# Designing a minibinder against L-serine ammonia-lyase

The surface covered by the binder consisted of a run of strands near the C-terminus of a Lactobacillales L-serine ammonia-lyase, a neighbouring helix and part of the N-terminal segment. Every structure and binding outcome described here was computed, and none was measured.

Target sequence: MTNRYKSVFDIIGPVMVGPSSSHTAGAVAIGRAGNKLFGGVPRKVTVHYYGSFAQTHRGHGTDYAIAAGILGFDTDDLRVPNAPEIAKKRGIDIRFVEEDGPSPIDHPNTAILDMSSGTKKAQISGCSIGGGSIEIRHLVIHDRI

Starting binder, 63 residues: QDEGLKVEIDILLRLGDADDFEIELEDDEDDDPDYVDLVLRLYDANGNIVSEEIYEVRREREQ

Computed backbone of the complex, before any changes:
Amino acid sequence: MTNRYKSVFDIIGPVMVGPSSSHTAGAVAIGRAGNKLFGGVPRKVTVHYYGSFAQTHRGHGTDYAIAAGILGFDTDDLRVPNAPEIAKKRGIDIRFVEEDGPSPIDHPNTAILDMSSGTKKAQISGCSIGGGSIEIRHLVIHDRI
Amino acid sequence: QDEGLKVEIDILLRLGDADDFEIELEDDEDDDPDYVDLVLRLYDANGNIVSEEIYEVRREREQ
């Protein structure tokens, strides 16, 4: 089964920090992609970690990195380490869940963001592929007519 | 009154962490209301569009 859509965004190559930042810079990028897809900061987010993210997110910066991205911060924003506290003060409910099964998008650094505000809901599934780069592999938007 | 509609997309979108980008759903006035456009834009540091992809995607009714 081939990919259904490929983006030209890959044409400029990685604009990134080194490989050691994949759990931080990549996580921020996933959160930012969620923010862009949702059209702003969701009131409620459940972050589902798979694989390496599920095993390492505690005690590492992955939680605050994803929260920072959800809030719309850039990867080099000085507020990144404080993002979960900032989200809480703003009434943004972000929960982190470790998942035991295989990644639904078949990648060791997978995060799936279930986002909602009232009746608006969206989901983005992404993975950090190293050096701060990410791939978004699945999108769901719930729309009301 | 208010039936849920869903847009679900399998995609391969690779993004770097430094550039600005947009991911949007836009209605196309000329198209069937069962379809929306997924708009992907990448911007350079000066705010110029470097790349734009537009995919027509079907809305599905939720069960």

The starting design laid its first two strands along target residues I134 to D143, pairing with them through backbone hydrogen bonds. Its third strand met the helix carrying target R32, A33, K36 and L37. Each candidate was made from the current lead, initially this design, and compared with it. All substitutions refer to the binder.

## 1. Candidate I9A

The change was I9A, and the predicted hold on the target was neither tighter nor looser. In the first strand, isoleucine had packed against target L139. Alanine gave up that contact but kept the backbone hydrogen bonds to target H138 and L139, suggesting that the main chain mattered more here. The binder shifted, and its L13 left target F9. The starting design remained the current lead.

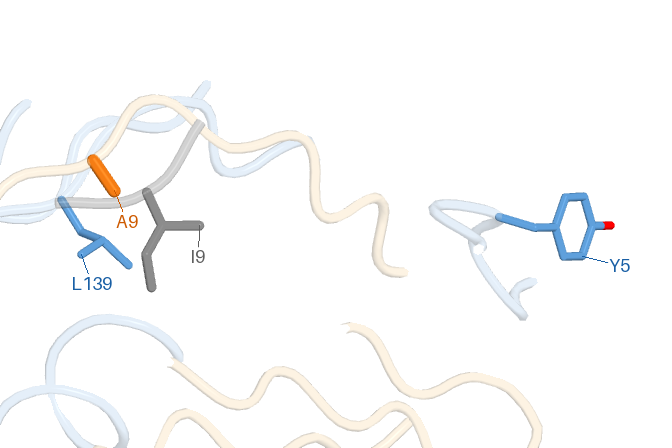
I9A near target Y5 and L139, with the old side chain in gray, the new one in orange and target residues in blue. In every panel, a dashed line is a polar contact in that particular model; the discussion ignores those that don't recur across predictions.

## 2. Candidate I11Q, D20E, L25R

The I11Q, D20E, L25R variant was predicted to be far less able to bind. No reliable binding arrangement emerged. In the current lead, loop residue I11 rested on target I136, R137 and L139, while in the third strand D20 formed salt bridges with target R32 and K36, and L25 touched target I141. Putting polar groups at two hydrophobic contacts may have been costly, although no single substitution could be blamed. The candidate was dropped.

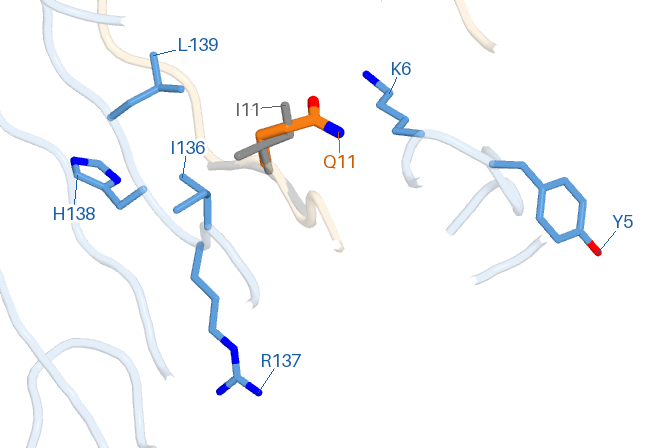
I11Q with target residues including I136, R137, H138 and L139.

## 3. Candidate E3H

Under E3H, the computed affinity hardly moved. The glutamate, early in the first strand, had only grazed target D143, R144 and I145, and histidine made no lasting contact, so little seemed to depend on this side chain. A shift of the binder separated its L13 from target F9 and its F21 from target R32. The current lead was kept.

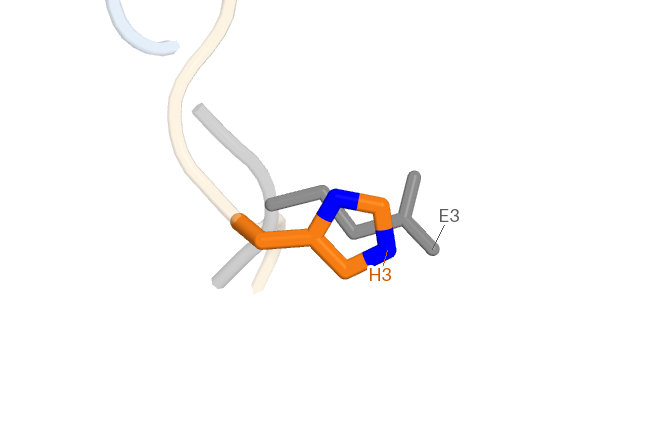
E3H, with no target residue near enough to be drawn.

## 4. Candidate E8V, D20E, I23W

With E8V, D20E and I23W together, the predicted hold became much looser, and the binder could not be placed with confidence. E8, in the first strand, had hydrogen-bonded to target H138, which a valine side chain cannot do. Tryptophan may have crowded the spot where third-strand I23 met target L37, and the longer acid at position 20 may have disturbed its salt bridges. These possibilities could not be separated, and nothing was carried forward.

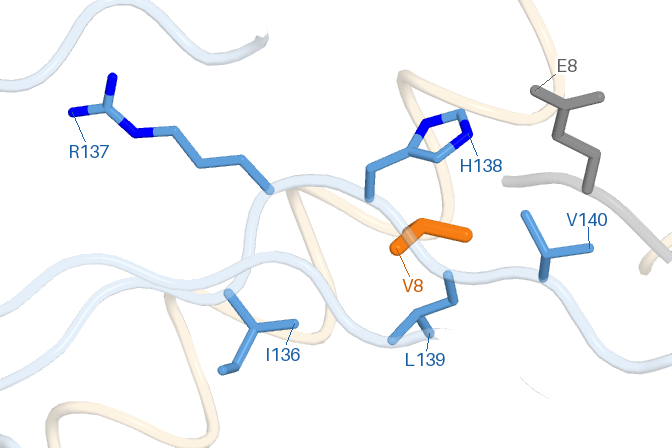
E8V, laid onto the earlier design's pose, beside target I136 to V140.

## 5. Candidate L13H, A18S, I23A

The L13H, A18S, I23A variant was expected to bind far less well, and its position on the target was uncertain. Second-strand L13 had packed against target F9 and I23 against target L37, whereas loop residue A18 only brushed target V15. A more polar ring at position 13 and a small methyl at 23 plausibly weakened both hydrophobic contacts. The current lead stood.

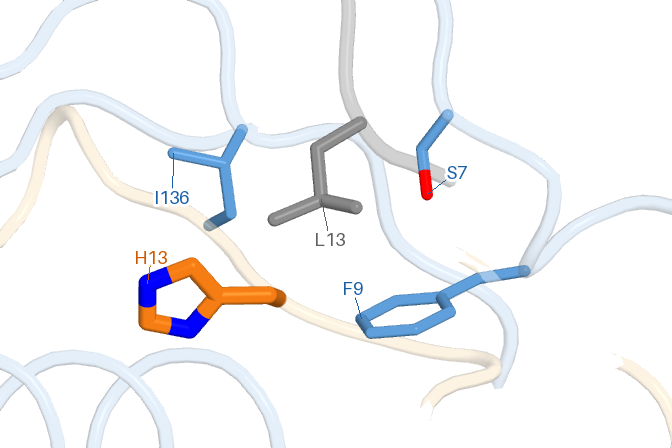
L13H, laid onto the earlier design's pose, with target S7, F9 and I136.

## 6. Candidate V7I, L42M, E62L

Under V7I, L42M and E62L, the modelled affinity stayed about level. Position 7 kept its backbone hydrogen bond to target I141. In the fourth strand, methionine lost leucine's packing on target F9 and I12, and near the binder's C-terminus L62 still touched target H142 but without glutamate's hydrogen bond. The binder shifted, also losing the contacts of its L13 with target F9 and its F21 with target R32. These contacts appeared dispensable, but the candidate was not adopted.

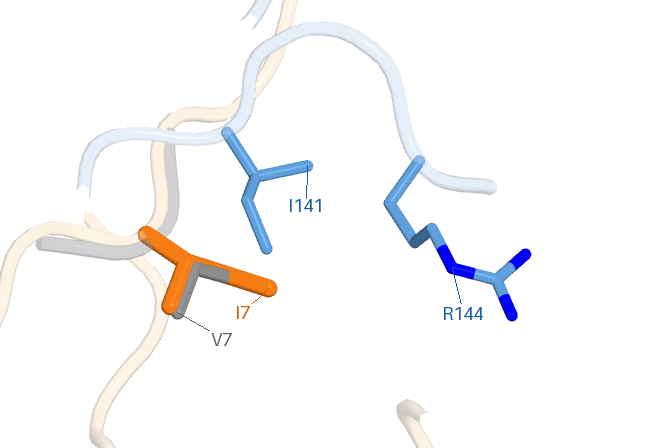
V7I near target I141 and R144.

## 7. Candidate E8L, I9V, E53Q

The substitutions were E8L, I9V and E53Q, and the predicted grip was far looser, with no dependable placement of the binder. Position 9 had already tolerated alanine, and fifth-strand E53 scarcely reached target S7 and V8. Suspicion therefore fell on position 8, where leucine could not supply the hydrogen bond to target H138, though E8L was not tested alone. The current lead was unchanged.

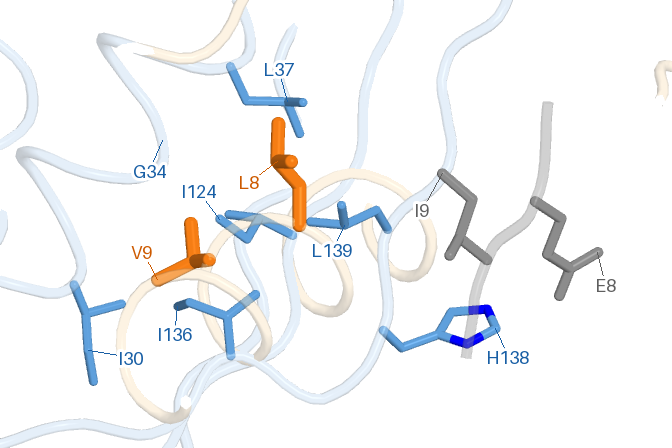
E8L and I9V, laid onto the earlier design's pose, with target residues including L37, I136, H138 and L139.

## 8. Candidate E8L, L12Q, R14Y

The E8L, L12Q, R14Y variant was predicted to be less able to bind. L8 touched target H138 without hydrogen-bonding to it. Loop residue Q12 gained a hydrogen bond to target E135 but lost the backbone pairing with target S7. In the second strand, tyrosine packed on target I129 and S133, giving up arginine's salt bridges to target D10 and E135.

The binder shifted, and its I9, D10 and I11 lost hydrogen bonds to target H138 and R137. The frayed strand pairing and lost charge pairs probably outweighed the gains, and the candidate was set aside.

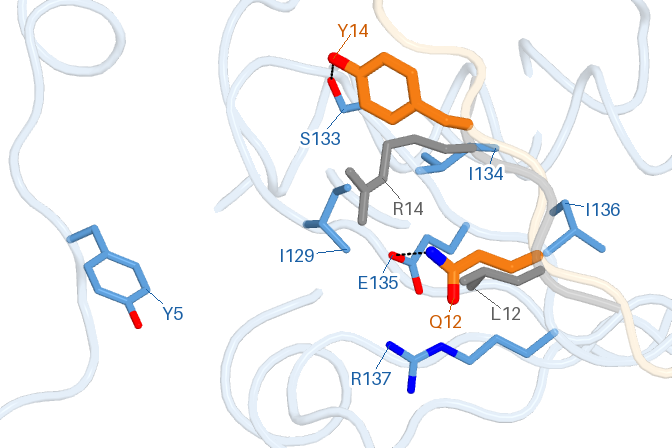
R14Y and L12Q with target residues including I129, S133, E135 and R137.

## 9. Candidate L15A

Under L15A, the computed affinity was essentially unchanged. This second-strand position stopped packing against target I134 but kept its backbone hydrogen bond to that residue. The binder shifted, and its L13 left target F9. As at position 9, strand pairing apparently sufficed without a large side chain. The starting design remained the current lead.

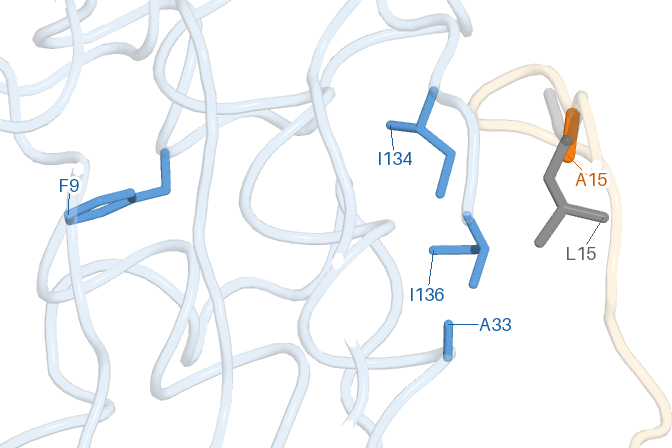
L15A with target F9, A33, I134 and I136.

## 10. Candidate L5Y

The change was L5Y, and the predicted hold became tighter. In the first strand, tyrosine kept the backbone hydrogen bond to target D143 but lost leucine's packing on target I145, so its own contacts did not explain the gain.

Elsewhere, binder I9 met target N3, and binder D10 touched target T2 and paired with the backbone of target Y5. Binder I23 and L38 lost target L37 and L139, respectively. Closer engagement of the target's N-terminal segment may have helped. This candidate became the current lead.

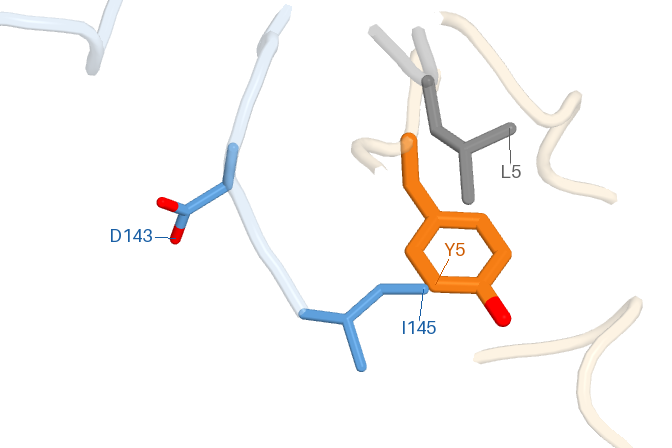
L5Y beside target D143 and I145.

## 11. Candidate E8K, D17G, E53R

The E8K, D17G, E53R variant was expected to bind far less well. K8 still lay against target H138 and V140 but lost the hydrogen bonds to target H138 and N3. Glycine at loop position 17 gave up packing on target A25 and G132 and a backbone bond to the latter. R53 touched target I11 in place of glutamate's hydrogen bond to target S7.

The shifted binder made new contacts, including a salt bridge from its D20 to target R32, but these apparently did not offset the lost hydrogen bonds. The L5Y design remained the current lead.

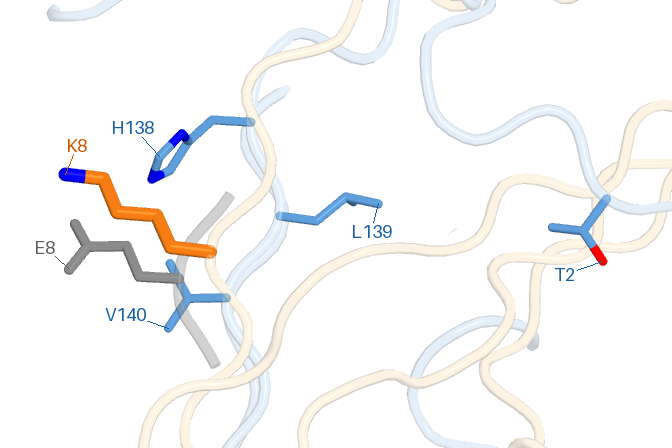
E8K with target T2, H138, L139 and V140.

## 12. Candidate E3D, R14K, E53S

Under E3D, R14K and E53S, the modelled affinity moved downward. D3 lost a backbone bond to target I145, and S53 no longer reached target S7 or F9. Lysine preserved the charge at position 14, yet lost the salt bridge to target E135 and backbone bonds to target S7 and F9. The binder shifted, and its E8 and I9 left target N3. Shorter side chains may have lacked the necessary reach, and none was retained.

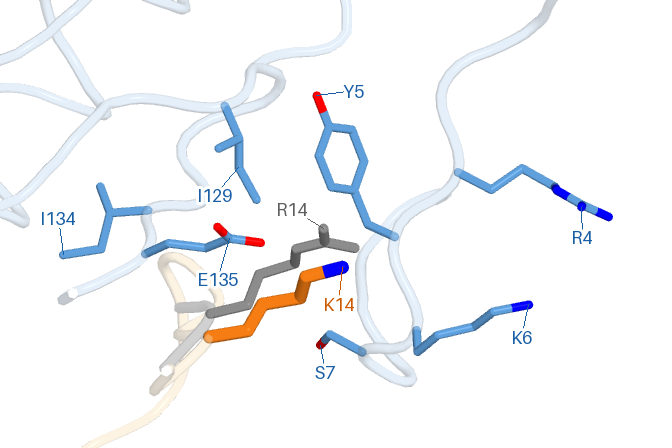
R14K with target residues including S7, I129, I134 and E135.

## 13. Candidate E53N, E60N, E62Y

With E53N, E60N and E62Y, the predicted hold was much looser. Neither asparagine kept a steady contact, whereas E53 had hydrogen-bonded to target S7 and loop residue E60 to the backbone of target M1. Y62 packed on target H142 without a hydrogen bond. The binder shifted, and its E8 and I9 again left target N3. Since position 62 had earlier tolerated leucine, the losses along the target's N-terminal segment seemed the likelier cause. The current lead stood.

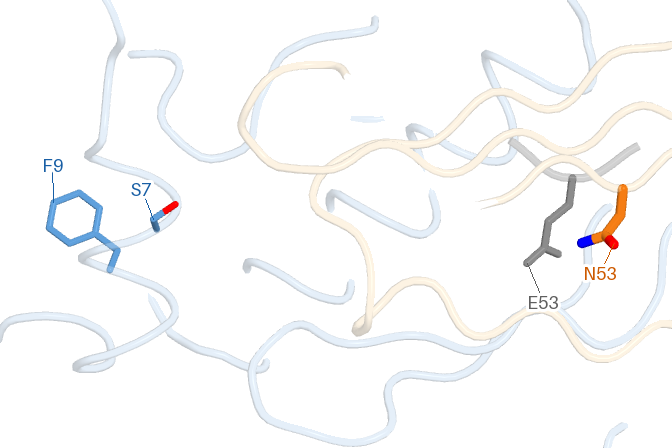
E53N near target S7 and F9.

## 14. Candidate G4P, I9A, F21L

The G4P, I9A, F21L variant was predicted to be better able to bind. Proline, like the glycine before it, made only glancing contact, though it may have stiffened the start of the first strand. A9 kept its backbone bonds and touched target L139, but not target N3 or Y5. Third-strand L21 retained target A33 and K36 while releasing R32.

As the binder shifted, its D2 and Y5 gained contacts with target R144 and its G16 hydrogen-bonded to target S133, while its E8 and D10 left target N3 and T2. No substitution could be credited alone, and all three entered the current lead.

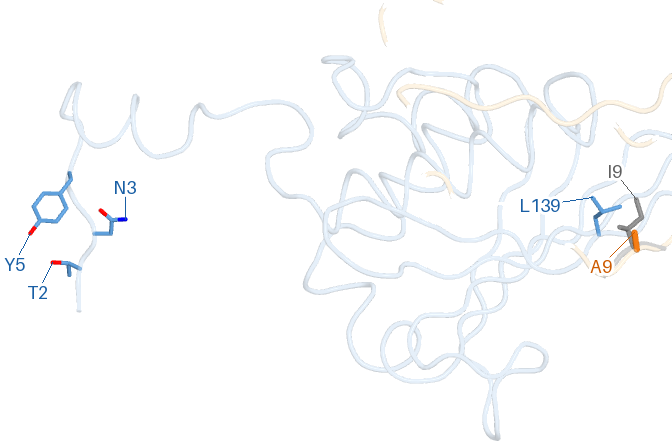
I9A with target T2, N3, Y5 and L139.

## 15. Candidate D2E, L13F, L15V

Under D2E, L13F and L15V, the computed affinity moved upward. The longer E2, at the binder's N-terminus, kept its contacts with target R144 and added packing on I145. F13 preserved the backbone bond to target I136. Valine, a branched residue well suited to strands, packed on target I136 as well as I134.

Binder L12 and I23 gained target R137 and K36, respectively, while binder A9 lost its packing on target L139, G16 its bond to target S133, and D20 its salt bridge to target R32. The added packing may explain the joint gain. This candidate became the current lead.

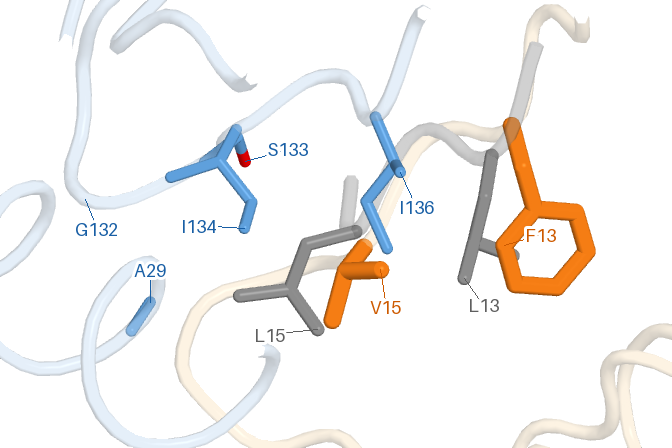
L15V and L13F with target A29, G132, S133, I134 and I136.

## 16. Candidate Q63N

The change was Q63N, and the predicted hold was about the same. Neither amide at the binder's C-terminus made a lasting contact with the target, which probably explained the indifference. The substitution was not kept.

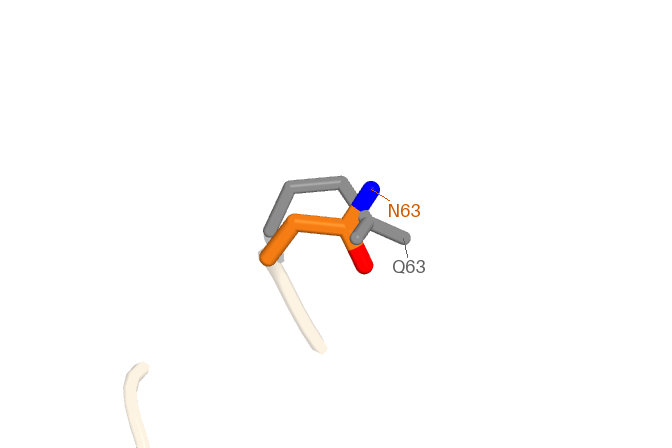
Q63N, with no target residue close enough to appear.

## What the target wants from a binder

The best design overall was candidate 15, carrying D2E, G4P, L5Y, I9A, L13F, L15V and F21L. It was predicted to bind far better than the starting design, with a confidently modelled interface.

Final sequence: QEEPYKVEADILFRVGDADDLEIELEDDEDDDPDYVDLVLRLYDANGNIVSEEIYEVRREREQ

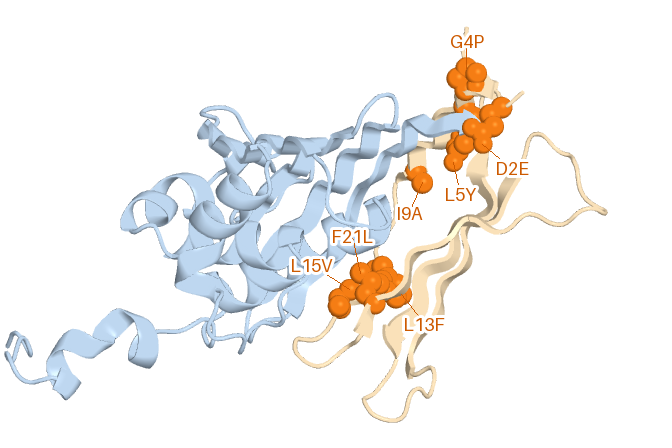
The whole final complex, with the target in pale blue, the binder in pale orange and side chains that differ from the start as orange spheres.

Above all, the predictions favored continuous backbone pairing, in which binder positions 3, 5, 7, 9, 11, 13 and 15 met target I145, D143, I141, L139, R137, I136 and I134, respectively. Small side chains sufficed at 9 and 15, and tyrosine at 5 was the only substitution to improve predicted binding by itself. Hydrophobic residues at binder 11, 15, 21, 23, 25 and 38 covered target I134, I136, A33, L37, I141 and L139. The favored polar contacts joined binder E8 and D10 to target H138, and binder R14 to target E135.

The predictions argued against replacing binder E8, R14 or E53, putting polar residues at 11, 13 or 25, and greatly resizing I23. Each of these changes was tested only alongside others, so the individual cautions remained inferences.